# Fitting a minibinder to a charged, aromatic face of YoeB

How does a protein hold a surface that is both greasy and positively charged? Aromatic rings favour burial, while lysines and arginines need water or polar partners. Both kinds share this site on the putative mRNA interferase YoeB, which spans helices and a strand.

Target sequence: MSLYNLKFTKKSFKDFQKLKSEKLDNKARKLWTELKNNPRPISSEKLVGNLKGCYSLRINIKHRLIYEIFEDEKIVLIISLSGHYE

The starting design, a 93-residue minibinder, meets the site mainly with its first two helices.

Starting sequence: NSSLSRETMEQIVDAFLDFLVEVFEELLNNGGSDAAIDRVLSYVYAADDNIDRISDEELEALIQQSEGFVTSPRLRRAYERLLRRYREILAAA

Computed backbone of the complex, before any changes:
Amino acid sequence: MSLYNLKFTKKSFKDFQKLKSEKLDNKARKLWTELKNNPRPISSEKLVGNLKGCYSLRINIKHRLIYEIFEDEKIVLIISLSGHYE
Amino acid sequence: NSSLSRETMEQIVDAFLDFLVEVFEELLNNGGSDAAIDRVLSYVYAADDNIDRISDEELEALIQQSEGFVTSPRLRRAYERLLRRYREILAAA
């Protein structure tokens, strides 16, 4: 029994396709595999403002994995893998 | 060269993406291979990335071929939802 199941938005699904063309897919897979076992790793940043309730993990200098945790359902929703952050 | 409007083609591709996301989720949560994931992504490339060039017949063929991803009752229901939405979009076009 896995601890958490991953869910994806259409955006994050299409973002993964882009990351794969940039050869960053293994990095993304490593990050979300860790989230299945521990949705709040020490490197995760809790977001504020309009992303309050979401978390961020860095993929590289340009890209972040943005996600939300649904504790009761044991779901980690991957919202974005390639974000314009302002 | 599509006989359907661009808006109609976009609606169909959007419904198809909903199904492909469910296939992707099932693969990642149940230990699917990299090759299986690459195959799912090839359908995104063929439909969504290729939307300016894909014909009505080609898109229908991709949807029919994607039944091959149905390996569980959950995915069967997802595929049936895709087919229902596809027919509804065509009927409204």
């Amino acid at each position: 029994m896995s601890l958490y199941n991953l869910k994806f938005t259409k955006k994050s699904f299409k973002d993964f396709q882009k990351l794969k063309s940039e050869k960053l897919d293994n990095k993304a897979r490593k990050l979300w595999t860790e989230l299945k076992n521990n949705p709040r790793p020490i490197s995760s940043e809790k977001l504020v403002g309009n992303l309050k309730g979401c978390y961020s993990l860095r993929i590289n200098i340009k890209h972040r994995l943005i996600y939300e945790i649904f504790e009761d359902e044991k779901i980690v929703l991957i919202i974005s893998l390639s974000g314009h952050y302002e | 060269n599509s006989s359907l409007s661009r808006e109609t083609m976009e609606q169909i591709v959007d419904a198809f993406l909903d199904f492909l996301v469910e296939v992707f989720e099932e693969l990642l949560n149940n230990g699917g291979s990299d090759a299986a994931i690459d195959r799912v992504l090839s359908y995104v490339y063929a439909a969504d990335d290729n939307i300016d060039r894909i014909s009505d017949e080609e898109l229908e063929a991709l949807i029919q071929q994607s039944e091959g991803f149905v390996t569980s009752p959950r995915l069967r229901r997802a595929y049936e939802r895709l087919l229902r939405r596809y027919r509804e979009i065509l009927a409204a076009a």

All structures and binding effects here are computed predictions, not measurements. Each mutant is compared with the parent, the best design so far, and replaces it only if predicted to bind better.

## E25W

Problem: Is E25W a neutral change for binding?

Solution: No, it is predicted to be detrimental. Glu25, on the binder's first helix, forms a salt bridge with target Lys7 and a hydrogen bond to the backbone of target Phe8. Tryptophan lies against both residues but makes neither bond, which suggests that packing cannot replace polar pairing at this strand.

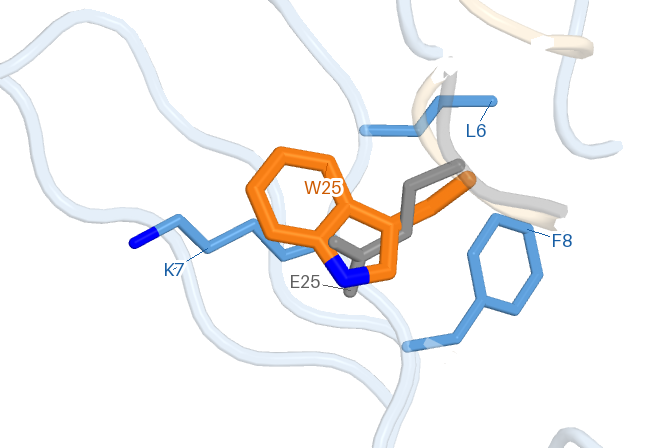
E25W beside target Leu6, Lys7 and Phe8, with the old side chain gray, the new one orange and target residues blue. These views use one predicted model apiece and draw its polar contacts as dashes; the description keeps to bonds found in a majority of the models.

## Y45D

Problem: Would the Y45D mutant lose its grip on the target?

Solution: No, its predicted grip stays about the same. Tyr45, on the binder's second helix, only grazes target Gln17. Aspartate hydrogen-bonds to it, but that bond may be worth little more than the bonds to water it replaces.

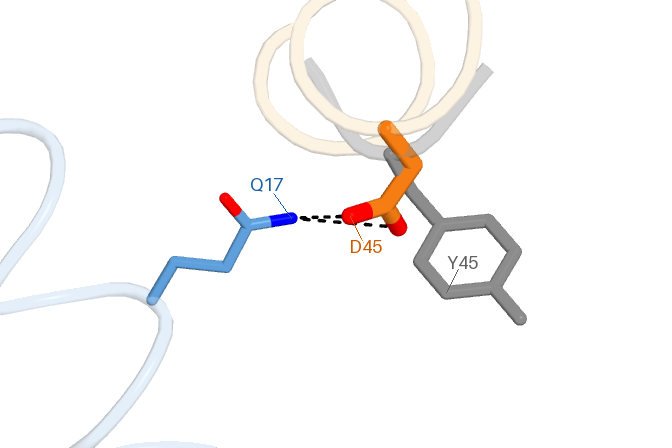
Y45D with target Gln17.

## D38F

Problem: What is the verdict on D38F?

Solution: Neutral, with predicted binding essentially unchanged. The binder's second helix trades a salt bridge to target Lys20 for a ring resting against that lysine, while binder Leu41 loses contact with target Phe13. Lysine has a greasy stem beneath its charge, so either partner may serve.

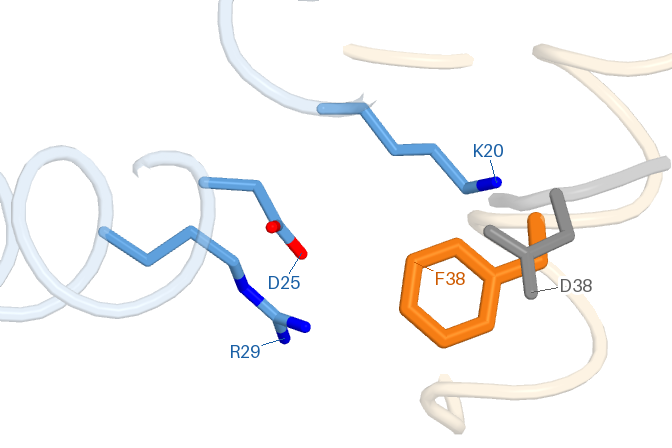
D38F near target Lys20, Asp25 and Arg29.

## L28T+D48A

Problem: Consider L28T+D48A. Does it raise, lower or preserve binding?

Solution: It raises predicted binding, and this mutant becomes the parent. On the binder's first helix, Thr28 sits against target Phe8 and Trp32, as leucine does. On the second, Ala48 gives up the salt bridge to target Lys14. Binder Asn29 gains a backbone hydrogen bond with target Lys36, and binder Glu25 now touches target Phe8, while binder Leu17 leaves target Lys10. This mutant alone cannot tell us which mutation helps.

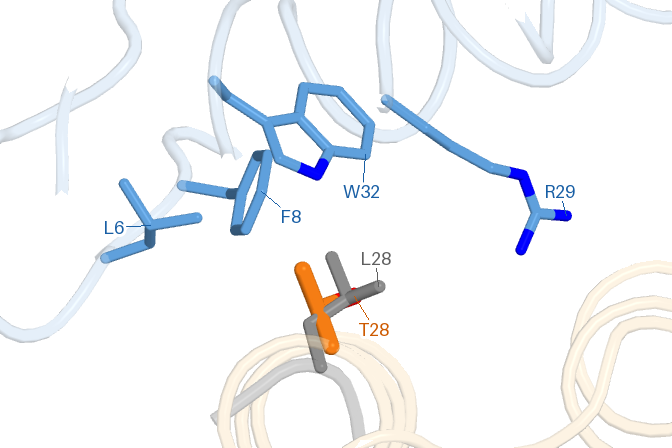
L28T among target Leu6, Phe8, Arg29 and Trp32.

## D34P

Problem: Would the D34P mutant bind more weakly than the parent, or more strongly?

Solution: Probably neither; the predictions are roughly equal. Proline, early in the binder's second helix, removes a salt bridge to target Arg29 and hardly reaches that residue. Binder Leu17 regains target Lys10. The bridge appears dispensable, and proline is often tolerated near the start of a helix.

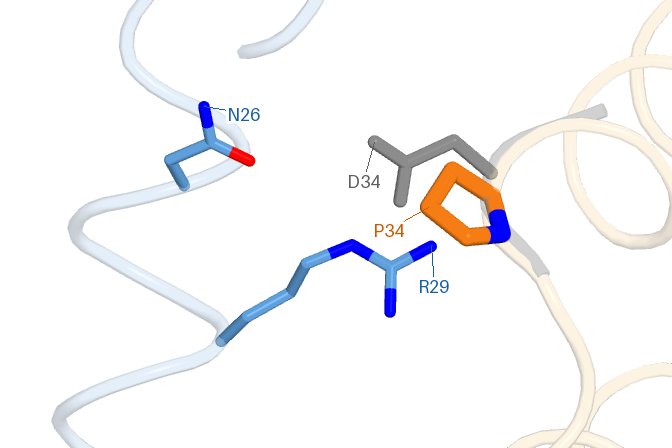
D34P near target Asn26 and Arg29.

## A48D

Problem: Make a call on A48D: keep, cut or indifferent?

Solution: Keep; predicted binding improves, giving a new parent. Alanine makes no lasting target contact, whereas binder Asp48 restores the salt bridge to target Lys14. Binder Leu17 also returns to target Lys10.

This parent differs from the start only by L28T, so that mutation is beneficial by itself in the model. Perhaps the smaller threonine lets the helix settle better, though the contacts do not establish why.

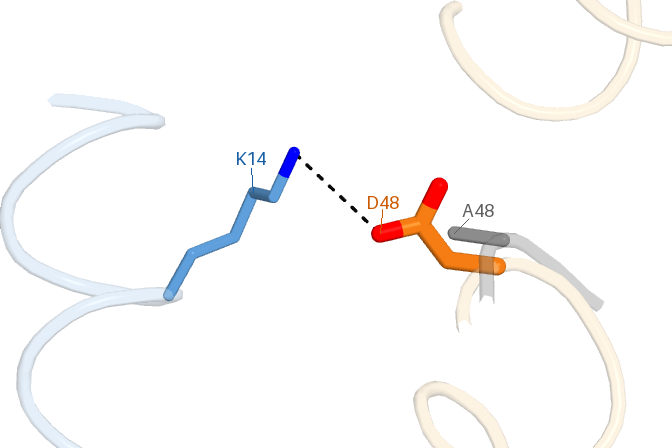
A48D with target Lys14.

## D18W+E25L

Problem: Is D18W+E25L neutral as far as binding goes?

Solution: No, it is predicted to be severely detrimental. Both mutations remove acids from the binder's first helix. Trp18 leans on target Lys10 in place of a salt bridge. Leu25 touches target Leu6 but loses target Lys7 and the hydrogen bond to the Phe8 backbone. Losing polar partners is the likely cost, consistent with E25W, but we cannot divide it between the mutations.

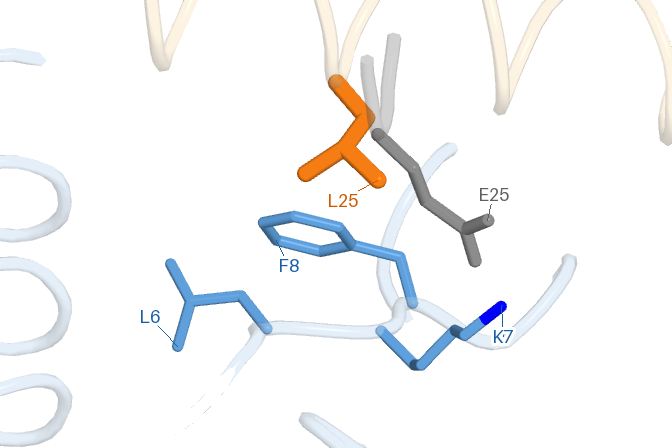
E25L beside target Leu6, Lys7 and Phe8.

## D48W

Problem: If the D48W mutant were made, would its grip loosen?

Solution: Yes, it is expected to. Tryptophan lies along target Lys14 without pairing with its charge, and binder Tyr45 slips off target Gln17. Aspartate now outperforms both a small and a large uncharged residue at binder position 48, so charge is probably what counts.

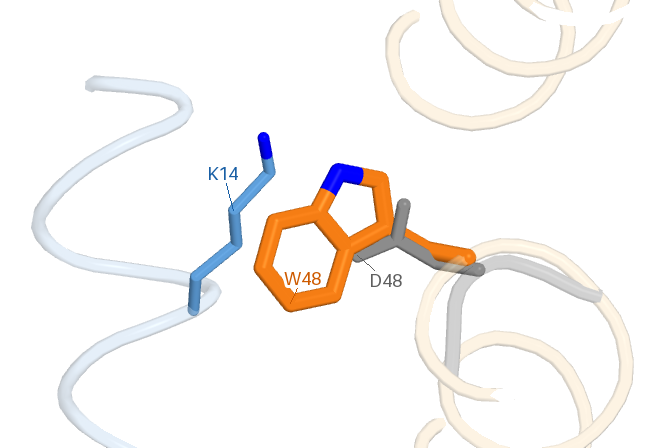
D48W with target Lys14.

## F24V+T28M

Problem: How should we judge F24V+T28M?

Solution: Very unfavourable, with much weaker predicted binding. Phe24, on the binder's first helix, nestles among target Phe8, Phe13, Phe16 and Trp32; valine reaches only Phe13. Binder Met28 extends to target Phe16 and takes over the backbone bond with target Lys36 from binder Asn29. A poorly filled aromatic pocket is a plausible cause, although methionine may also contribute.

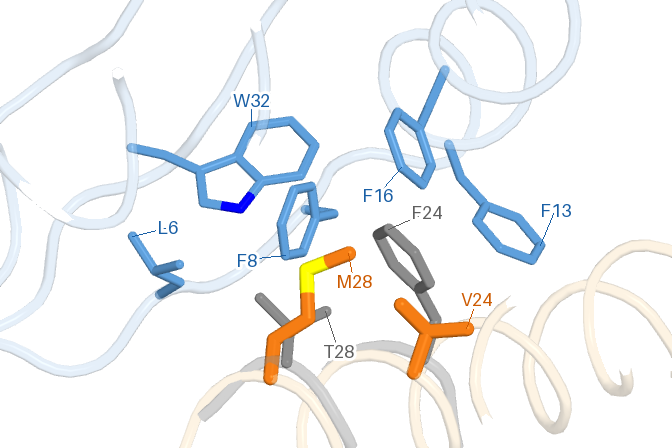
F24V+T28M among target Phe8, Phe13, Phe16 and Trp32.

## L17R

Problem: Consider L17R. Does binding rise, fall or hold?

Solution: It falls sharply in the prediction. Leu17, on the binder's first helix, rests against target Lys10. Arginine reaches target Phe13 but brings a positive charge close to that lysine. Binder Val21, Val40 and Leu41 each lose contact with a partner, and new contacts to target Arg29 do not compensate. Repulsion probably shifts the whole fit.

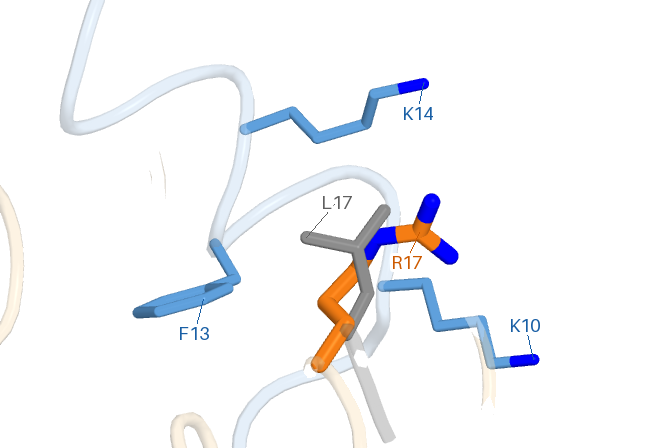
L17R near target Lys10, Phe13 and Lys14.

## I37E

Problem: Would the I37E mutant bind more weakly or more strongly than the parent?

Solution: Most likely neither; the model finds them comparable. Ile37, on the binder's second helix, only brushes target Phe16 and Arg29. Glutamate forms a salt bridge with Arg29, but binder Asp38 loses its bridge to target Lys20 and binder Thr28 leaves target Trp32. The gains and losses may cancel.

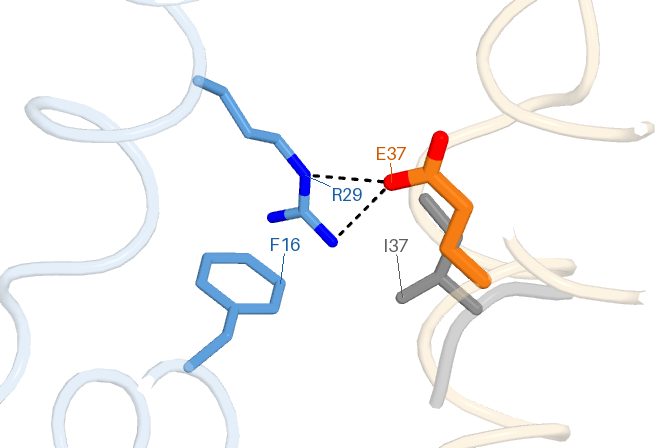
I37E near target Phe16 and Arg29.

## L20I+I37K

Problem: Keep, cut or indifferent on L20I+I37K?

Solution: Cut; predicted binding worsens greatly. Ile20, on the binder's first helix, keeps leucine's contact with target Phe13, though binder Val40 loses that ring. Binder Lys37 places a positive charge near target Arg29. Repulsion would fit the tolerance of glutamate there, but isoleucine's different branching could also disturb the packing.

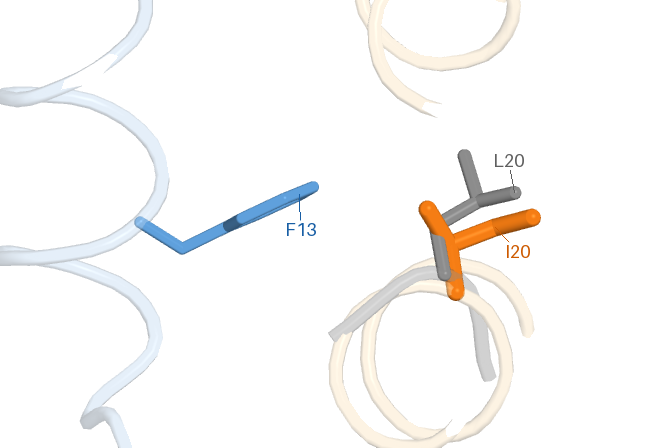
L20I against target Phe13.

## N29S

Problem: Is N29S a neutral change?

Solution: No, the predicted damage is large. Binder Asn29 lies against target Asn5 and Leu6, hydrogen-bonds to the Leu6 backbone and uses its own backbone to bond with target Lys36. Serine keeps only a glancing contact with Lys36, and binder Thr28 leaves target Trp32. Although binder Glu25 gains a salt bridge to target Lys7, serine seems too short to fasten the first helix to the strand.

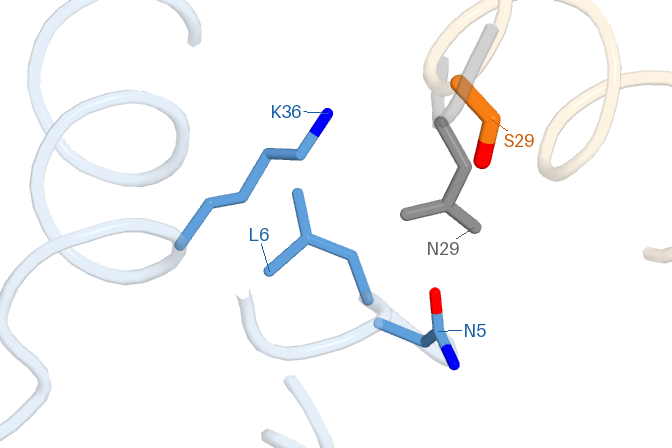
N29S near target Asn5, Leu6 and Lys36.

## F24Y+Y45V

Problem: Would the F24Y+Y45V mutant lose its grip?

Solution: Yes, its modelled grip loosens greatly. Binder Tyr24 touches the same target aromatics as phenylalanine, and binder Val45 still touches target Gln17, so the contacts do not explain the loss. Burying a hydroxyl among rings may be costly, but valine also suits helices poorly, and neither mutation is tested alone.

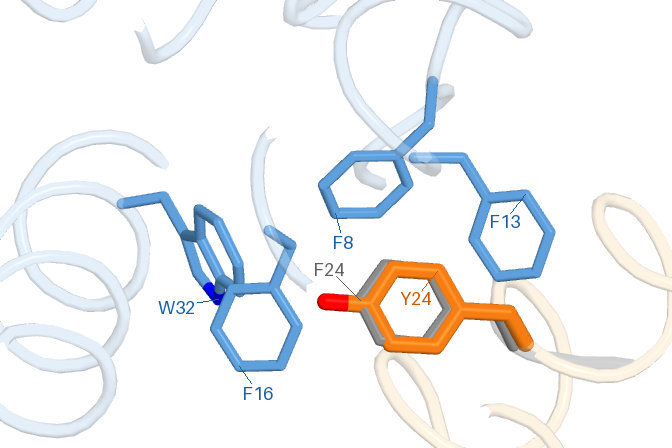
F24Y among target Phe8, Phe13, Phe16 and Trp32.

## L41Y

Problem: What is the verdict on L41Y?

Solution: Favourable; predicted binding improves, and this mutant becomes the parent. Leu41, on the binder's second helix, contacts target Phe13, Phe16 and Lys20. Tyrosine keeps these, adds target Gln17 and hydrogen-bonds to the Phe13 backbone. Binder Val44 shifts from target Gln17 to Lys14, with which binder Asp49 now forms a salt bridge. The gain plausibly comes from a ring that packs broadly while its hydroxyl finds a partner.

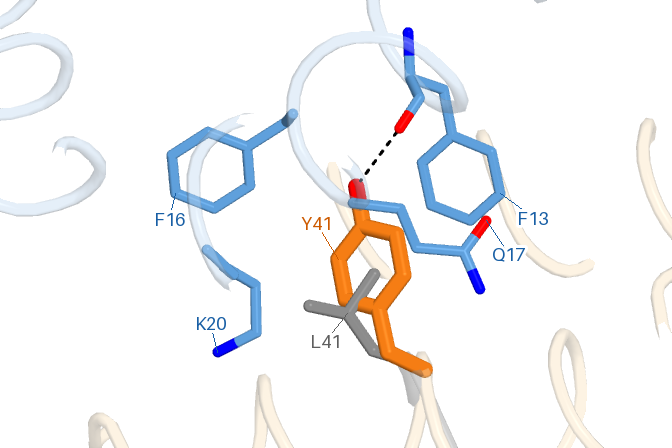
L41Y among target Phe13, Phe16, Gln17 and Lys20.

## D34Q

Problem: Consider D34Q. Does it raise, lower or preserve binding?

Solution: It preserves predicted binding. Binder Gln34 replaces the salt bridge to target Arg29 with a hydrogen bond, and binder Asp49 loses its bridge to target Lys14. As with proline, removing the charge at position 34 seems to cost little.

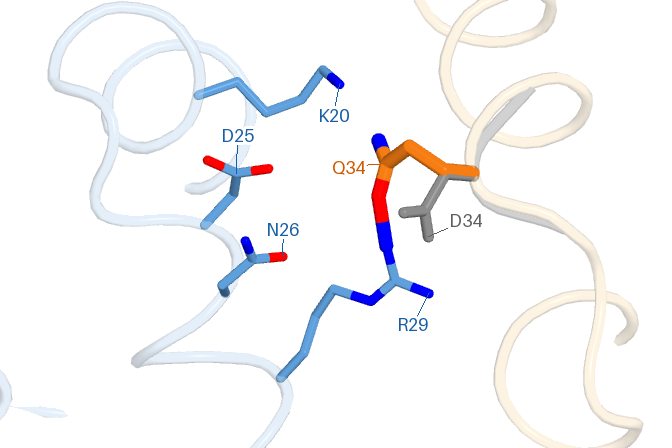
D34Q near target Lys20, Asp25, Asn26 and Arg29.

## Y45E

Problem: Would the Y45E mutant bind more weakly than the parent, or more strongly?

Solution: Probably neither; they are predicted to be about level. Binder Tyr45 rests on target Gln17, which glutamate scarcely reaches. Together with Y45D, this suggests that the contact contributes little.

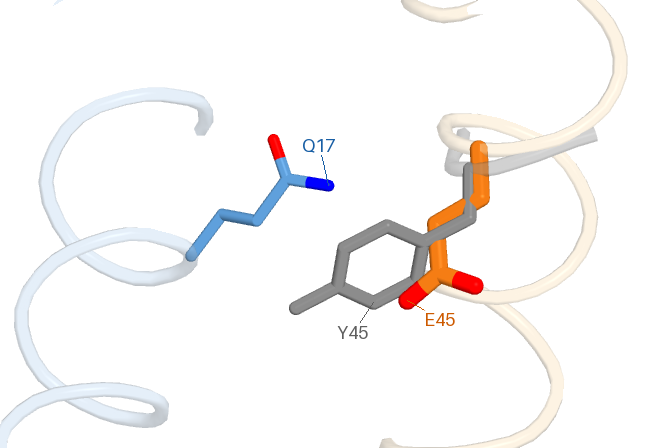
Y45E with target Gln17.

## What this target wants

The best design carries L28T+L41Y. It is predicted to bind far better than the start, with a confidently modelled interface.

Final sequence: NSSLSRETMEQIVDAFLDFLVEVFEELTNNGGSDAAIDRVYSYVYAADDNIDRISDEELEALIQQSEGFVTSPRLRRAYERLLRRYREILAAA

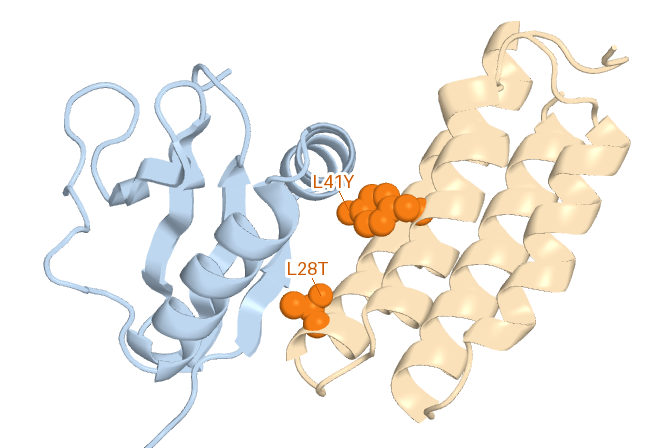
The final complex, with the target pale blue, the binder pale orange and side chains that differ from the start as orange spheres.

The predictions favour a greasy centre flanked by well-placed polar groups. Binder Phe24 fills the target's aromatic pocket, while Leu20, Val21 and Val40 surround target Phe13. The binder does better with compact threonine than leucine at position 28, and with tyrosine at 41, where it can both pack and bond to the backbone.

Around that centre, the predictions favour binder Glu25 and Asn29 for hydrogen bonds to the target's strand, an acid at 48 facing target Lys14, and leucine over arginine at 17 beside target Lys10. Binder positions 34, 38 and 45 tolerate the single substitutions tried, so an extra polar contact is no guarantee of a gain.

The computed results argue against positive charges near the target's own, greasy replacements for binder Glu25 or Asp48, and a shorter side chain at 29. They also urge caution with binder Asp18, Leu20 and Phe24, although those are changed only alongside other mutations.